Scientist: The target is a DUF4865 domain-containing protein from Actinomycetes, with this sequence: MIAMQYEITLPTGYDMEVIRERVRTRGHALDDFEGLGFKAYLVRDTQYAPFYVWNTSAGMANFLYRGGGFQNIIRDFGRPAVLHWPGVAFLRGQATHARYATRKITRLAPEANPIEVVGEAEAGVGLAEGLHSVAVGVDPRSWEVVRFELWEEHPGEEGVYEVLHLSEPELGDIRAR

The starting design is a 64-residue minibinder: SMIKILEKIIIKLQRIASDLTRKQAKPLRKIIDFLLAWLREAFKAARKGESSKGTFEKAIKKYQ

This is the structural model for those sequences.
């Protein structure tokens, strides 16, 4: 699996109802997209930052480069940088709806062993009440480690994203191994 | 507790499913989906201060 995200920071004072309406009217276009584990349509403050988990590189490429929808983002907002992290862990929790998300990014210290990072990612996952899922990825270009969590209930932290919609055509097929 | 036992089993089964092909994992994913439904009933009972007894039966009725 491959975790992917782009972040669109909108101007101060931007009416975020524009984004919410966009998602209400267009957000179902990917609900059956082949190779997509899920897409979480995220907002926080004036940022629109959809987060994806791809089950196949072909699905990601079809979306980004072959008219699968990223061309609409470019048209409407310009071409953002696209973050991506090869996946190392994924677990589903008991929640069937995702309303909130957390994203935490750290970077491996130069002396850290990547084998230990993967082991810690797998060992540190519990299935707390309200948890929908956890995805962990590592980008070996930057050594960023992303931990992305979807929640049905607010997890009680600062900086939480609101999930406007979750497209999940291949959620059950997500594999970190 | 039953919640902790379910959590442990579900995590292990999800890891096993990740080592299988999509086709091979399919029946195991159905089992995992049921266990997640049972865990949800167990959380509901705990929130109400109730015993976890009968949560399996509730999960079967709702899952079917």
């Amino acid at each position: 699996m491959i975790a992917m995200q782009y972040e669109i920071t909108l101007p101060t004072g931007y009416d975020m109802e524009v984004i919410r309406e966009r998602v209400r009217t267009r957000g179902h276009a990917l609900d059956d997209f082949e190779g997509l584990g899920f897409k979480a349509y995220l907002v926080r403050d004036t940022q629109y930052a959809p987060f994806y988990v791809w089950n196949t590189s072909a699905g990601m490429a079809n979306f980004l480069y072959r008219g699968g929808g990223f061309q609409n983002i470019i048209r409407d907002f310009g071409r953002p940088a696209v973050l991506h992290w090869p996946g190392v862990a994924f677990l589903r929790g008991q929640a069937t709806h995702a309303r909130y998300a957390t994203r935490k990014i750290t970077r491996l210290a130069p002396e850290a062993n990547p084998i230990e990072v993967v082991g810690e990612a797998e060992a540190g996952v519990g299935l707390a009440e309200g948890l929908h899922s956890v995805a962990v990825g590592v980008d070996p270009r930057s050594w960023e480690v992303v931990r992305f969590e979807l929640w049905e209930e607010h997890p009680g932290e600062e900086g939480v994203y609101e999930v406007l919609h979750l497209s999940e055509p291949e959620l059950g097929d997500i594999r970190a191994r | 507790s039953m919640i902790k036992i379910l959590e442990k089993i579900i995590i292990k089964l999800q890891r096993i499913a990740s080592d299988l092909t999509r086709k091979q994992a399919k029946p195991l994913r159905k089992i995992i989906d049921f266990l997640l439904a049972w865990l949800r009933e167990a959380f509901k009972a705990a929130r109400k201060g109730e015993s976890s007894k009968g949560t399996f039966e509730k999960a079967i009725k709702k899952y079917q």

Where do the two meet?

Colleague: All the structures and binding outcomes here are computed, and none is measured. The site is mostly loops, with a short strand at target Leu91 and Arg92. On the binder's first helix, Glu7, Ile10 and Ile11 gather around target Leu127, while Gln14 hydrogen-bonds to the backbone of target Arg92. The backbones of binder Ser18 and Leu20 bond to target Arg175. The second helix lies along target Gln94, with salt bridges from binder Asp33 to target Arg92 and from binder Arg47 to target Glu129.

Scientist: Call the best design so far the template. What does the binder mutation Arg15→Phe do?

Colleague: It is predicted to be advantageous, and this candidate becomes the template. The arginine, on the first helix, touches target Glu122 and hydrogen-bonds to its backbone. Phenylalanine gives up that bond but rests against target Leu91, Glu122 and Arg177, and binder Ser18 now touches Arg177 too. The ring probably helps by covering leucine and the nonpolar stems of the charged side chains.

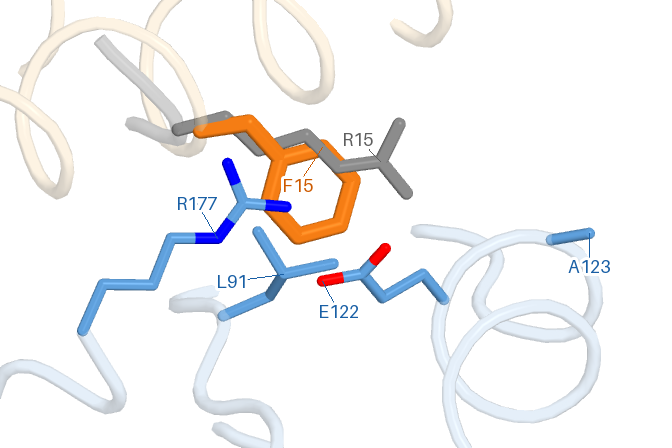
Arg15→Phe, with the old side chain gray, the new one orange, and target Leu91, Glu122, Ala123 and Arg177 blue. Here and below, any dashes link polar atoms that lie close in one sampled model; a bond that most other predictions lack is treated as absent in the text.

Scientist: What about Arg22→Tyr + Arg40→Lys + Phe43→Tyr?

Colleague: Computed binding goes down sharply, so the template stays. All three are on the second helix. In the template, Arg22 is near the like-charged target Arg175, Arg40 hydrogen-bonds to target Gln94, and Phe43 lies against target Gln94, Ala128 and Glu129. The candidate cannot be placed reliably, and no single mutation can take the blame.

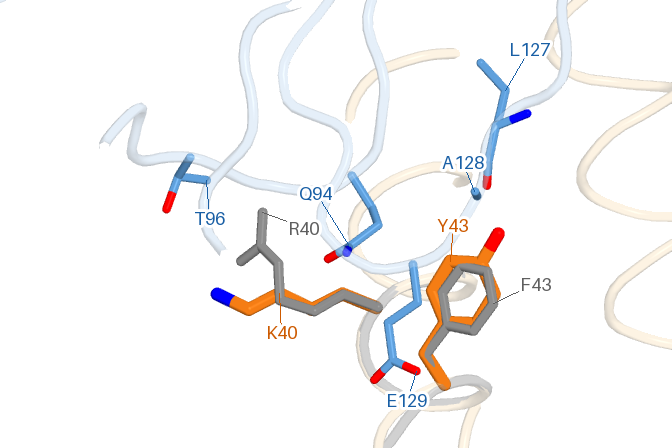
Phe43→Tyr and Arg40→Lys laid onto the template's pose, with target Gln94, Thr96, Leu127, Ala128 and Glu129.

Scientist: And Ile11→Asn + Arg22→Glu + Leu39→Trp?

Colleague: The predicted effect is strongly negative. Binder Ile11 and Leu39 reach target Leu127 from different helices, and Ile11 also touches target Leu91. A polar asparagine or bulky tryptophan could spoil that cluster, whatever glutamate might gain near target Arg175. With no dependable arrangement to inspect, that remains a guess.

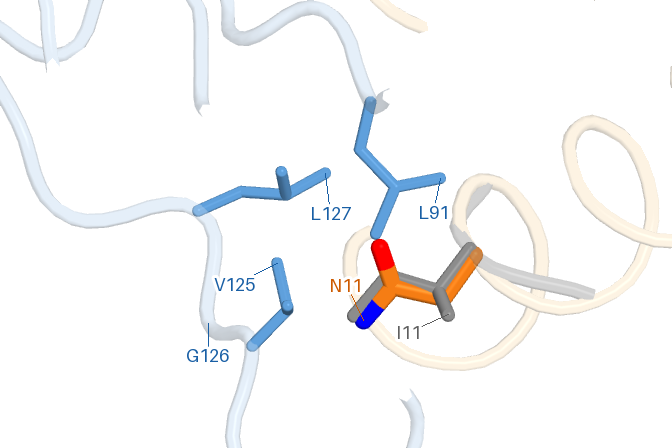
Ile11→Asn laid onto the template's pose, with target Leu91, Val125, Gly126 and Leu127.

Scientist: How does Ala17→Leu + Arg29→Tyr + Phe43→Leu fare?

Colleague: It is predicted to be severely damaging. Ala17 on the first helix grazes target Arg175, and Arg29 on the second sits close to that same positive charge. The replacements might crowd that spot, or leucine might cover less than the ring at 43. The new complex is too uncertain to tell which.

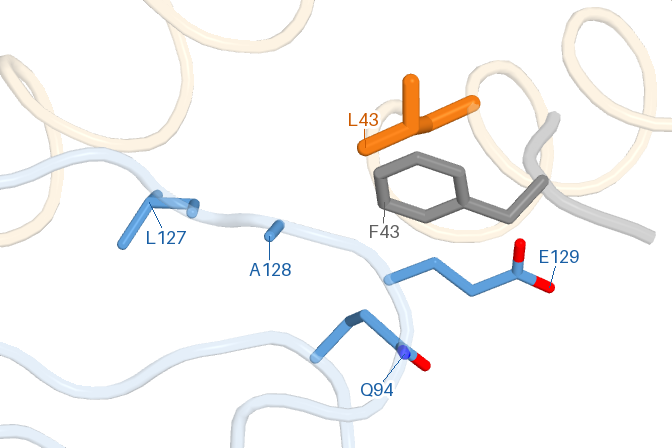
Phe43→Leu laid onto the template's pose, with target Gln94, Leu127, Ala128 and Glu129.

Scientist: What happens with Ser18→Asn?

Colleague: Computed binding goes down a long way. Near the end of the first helix, serine touches target Arg177 and bonds through its backbone to target Arg175. Asparagine bonds instead to the backbone of target Phe90, and the distant binder Glu7 loses its hydrogen bond to target Leu127. That suggests the whole helix shifts.

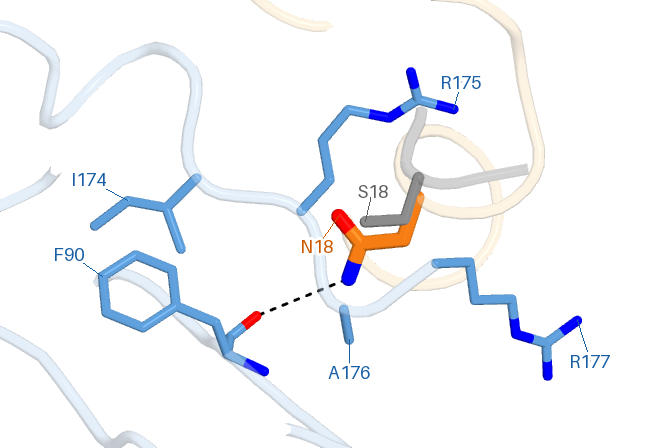
Ser18→Asn with target Phe90, Ile174, Arg175, Ala176 and Arg177.

Scientist: And Lys8→Thr?

Colleague: It is predicted to be tolerated, with no gain, so the template keeps lysine. Neither residue at this first-helix position touches the target consistently. Binder Glu7 loses contact with target Gly126, apparently at little cost.

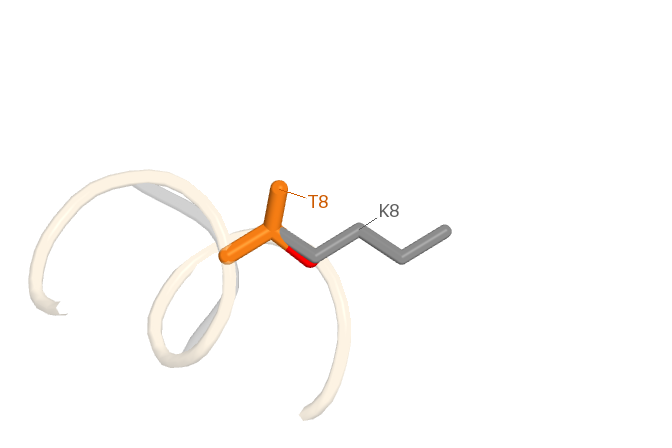
Lys8→Thr, with no target residue near enough to draw.

Scientist: What does Thr21→Ile do?

Colleague: Its predicted effect is very negative. Threonine, in the loop between the binder's first two helices, only brushes target Arg175, and the candidate has no trustworthy placement. The contacts don't explain the loss, though the turn may depend on threonine's hydroxyl.

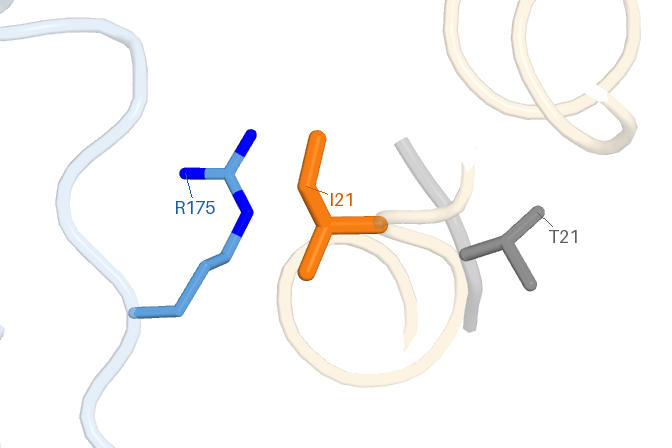
Thr21→Ile beside target Arg175.

Scientist: How about Asp33→Glu?

Colleague: Computed binding holds about level, and the template is unchanged. Either acid on the second helix forms the salt bridge with target Arg92, so charge seems to matter more than length.

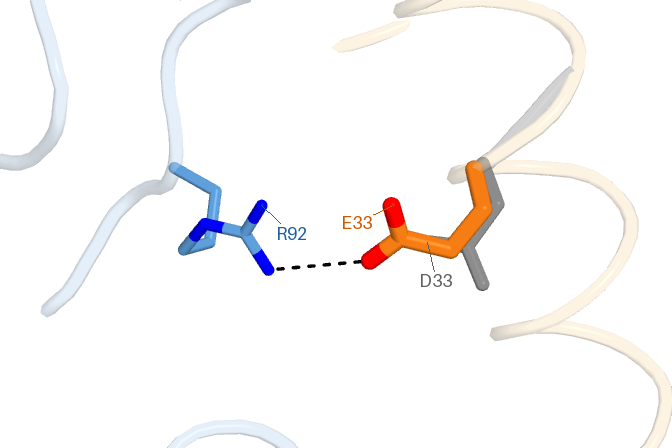
Asp33→Glu beside target Arg92.

Scientist: And Leu36→Asp?

Colleague: That is predicted to be highly damaging. From the middle of the second helix, leucine lies across target Arg92, Gly93 and Gln94. With aspartate, no convincing complex emerges. Despite the nearby arginine, the likely trouble is a charge stripped of water where a nonpolar side chain fits.

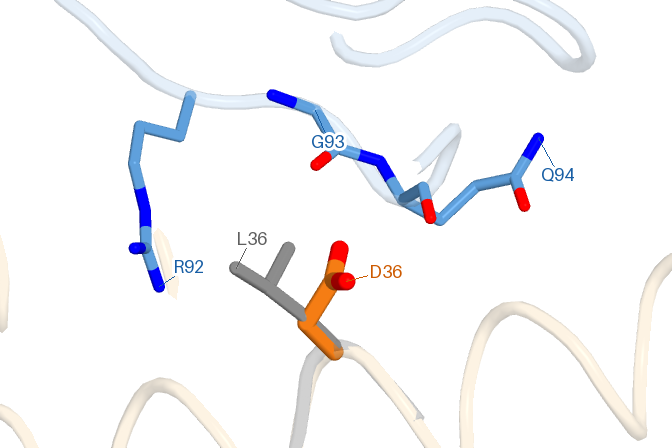
Leu36→Asp laid onto the template's pose, with target Arg92, Gly93 and Gln94.

Scientist: What comes of Leu13→Asp + Phe15→Arg + Ala37→Asp?

Colleague: Computed binding goes down steeply, leaving the binder's position uncertain. The ring against target Leu91 is removed. Binder Leu13 and Ala37 have no lasting target contact, but aspartate is a poor helix former and could destabilize both helices. These effects cannot be separated here.

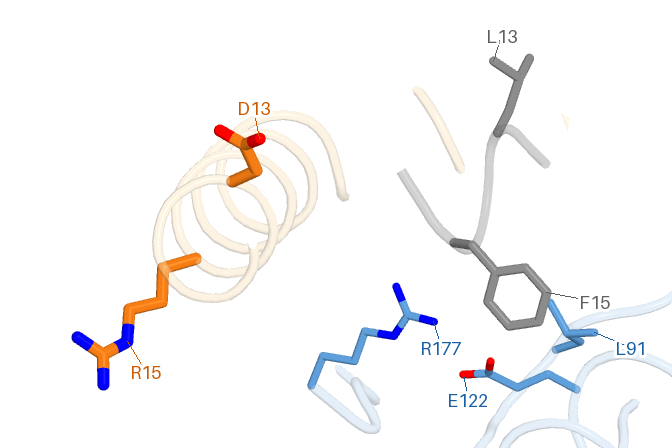
Phe15→Arg and Leu13→Asp laid onto the template's pose, with target Leu91, Glu122 and Arg177.

Scientist: What about Glu7→Asp?

Colleague: The predicted effect is neutral, so glutamate stays. The shorter acid no longer touches target Gly126, but keeps both the contact with target Leu127 and the hydrogen bond to its backbone, which appears sufficient.

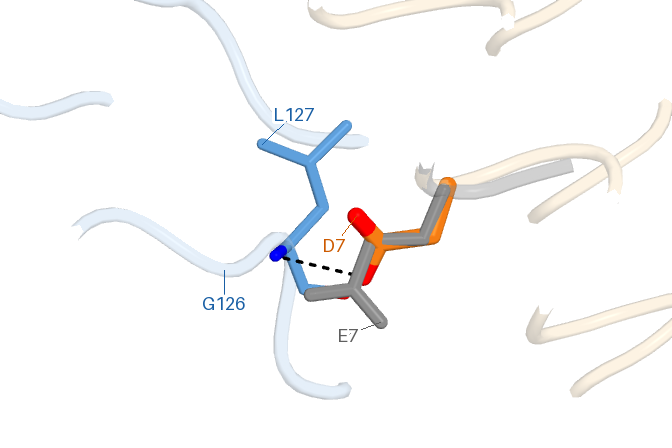
Glu7→Asp with target Gly126 and Leu127.

Scientist: And Ile10→Phe?

Colleague: It is predicted to be badly damaging. Isoleucine sits against target Leu127, whereas the phenylalanine candidate finds no reliable fit. Both are hydrophobic, so the ring's size or shape is the probable cause.

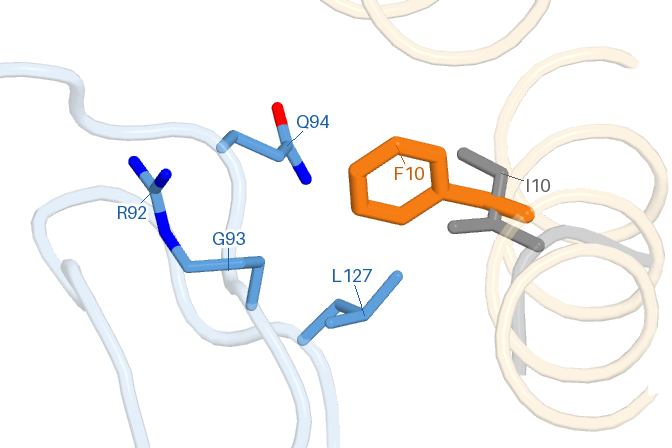
Ile10→Phe with target Arg92, Gly93, Gln94 and Leu127.

Scientist: How does Phe15→Arg + Ala37→Ile + Arg40→Gly fare?

Colleague: Computed binding goes up, and all three mutations enter the template. Arg15 trades the ring's packing for its original hydrogen bond to the backbone of target Glu122. Ile37, like alanine, makes no persistent target contact. Gly40 loses the hydrogen bond to target Gln94 and hardly reaches it. Elsewhere, binder Arg29 gains a bond to the backbone of target Gly172, while binder Ser18 and Leu39 let go of target Arg177 and Gln94, respectively. The contacts don't readily explain the gain, and no one mutation earns the credit.

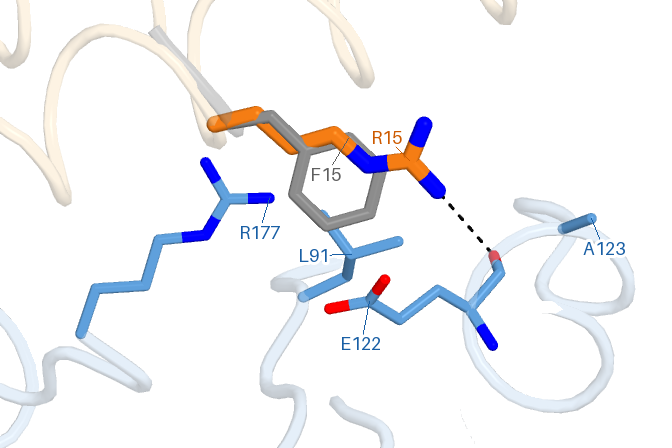
Phe15→Arg with target Leu91, Glu122, Ala123 and Arg177.

Scientist: What does Leu39→Met do?

Colleague: It is predicted to be tolerated, but brings no gain and isn't kept. Methionine touches target Leu127 as leucine does, plausibly because it is nonpolar, flexible and similar in size.

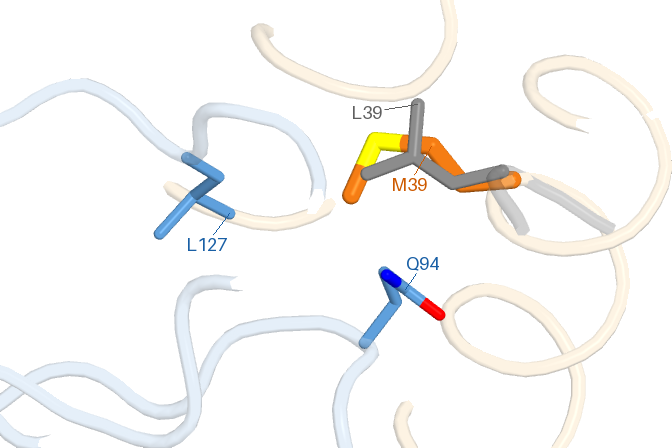
Leu39→Met with target Gln94 and Leu127.

Scientist: And Arg15→His?

Colleague: Computed binding is about the same, so arginine remains. Histidine drops the bond to target Glu122 and only skims target Leu91 and Arg177, which suggests that bond is dispensable.

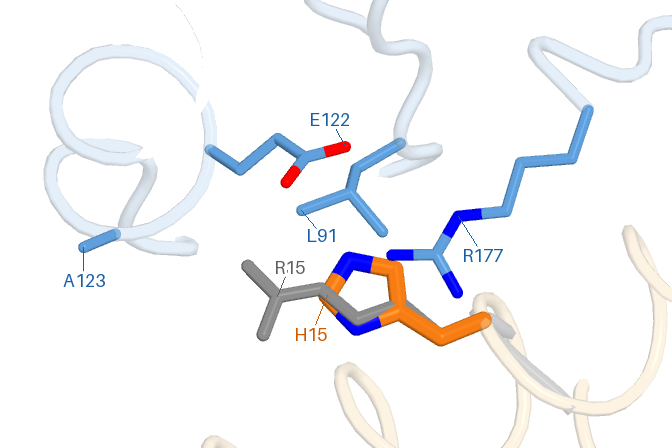
Arg15→His with target Leu91, Glu122, Ala123 and Arg177.

Scientist: What about Phe43→Tyr?

Colleague: The predicted effect is positive, making this the template. Tyrosine meets the same target residues, Gln94, Ala128 and Glu129, while binder Glu7 loses its hydrogen bond to target Leu127. The hydroxyl may suit these partly polar surroundings, though no new bond accounts for the gain. The earlier loss with Tyr43 therefore more likely involves the accompanying Arg22→Tyr or Arg40→Lys, although the templates differ.

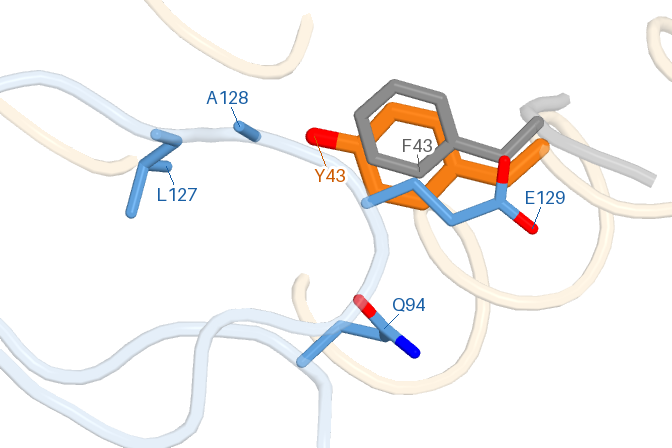
Phe43→Tyr with target Gln94, Leu127, Ala128 and Glu129.

Scientist: Which design is best overall?

Colleague: The one carrying Ala37→Ile + Arg40→Gly + Phe43→Tyr relative to the start: SMIKILEKIIIKLQRIASDLTRKQAKPLRKIIDFLLIWLGEAYKAARKGESSKGTFEKAIKKYQ

Its predicted binding is far better than the starting design's, and its interface is modelled with confidence.

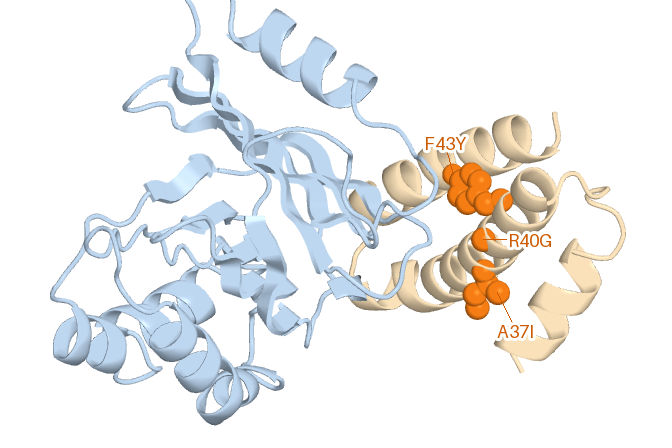
The final complex, with the target pale blue, the binder pale orange, and side chains that differ from the start as orange spheres.

Scientist: So what does this target want from a binder?

Colleague: The predictions favor medium-sized nonpolar side chains around target Leu127 and Leu91: binder Ile10, Ile11, and leucine or methionine at 39. They favor binder Leu36 across target Arg92 to Gln94, and tyrosine over phenylalanine at 43. Around that core, the best design keeps Gln14, the backbone bonds of Ser18 and Leu20, and salt bridges from Asp19, Asp33 and Arg47 to target Arg177, Arg92 and Glu129.

Either acid serves at binder positions 7 and 33, position 15 accepts several side chains, and Arg40 can give way to glycine, at least alongside Ile37 and Arg15. The predictions argue against phenylalanine at 10, asparagine at 18, isoleucine at 21 and aspartate at 36.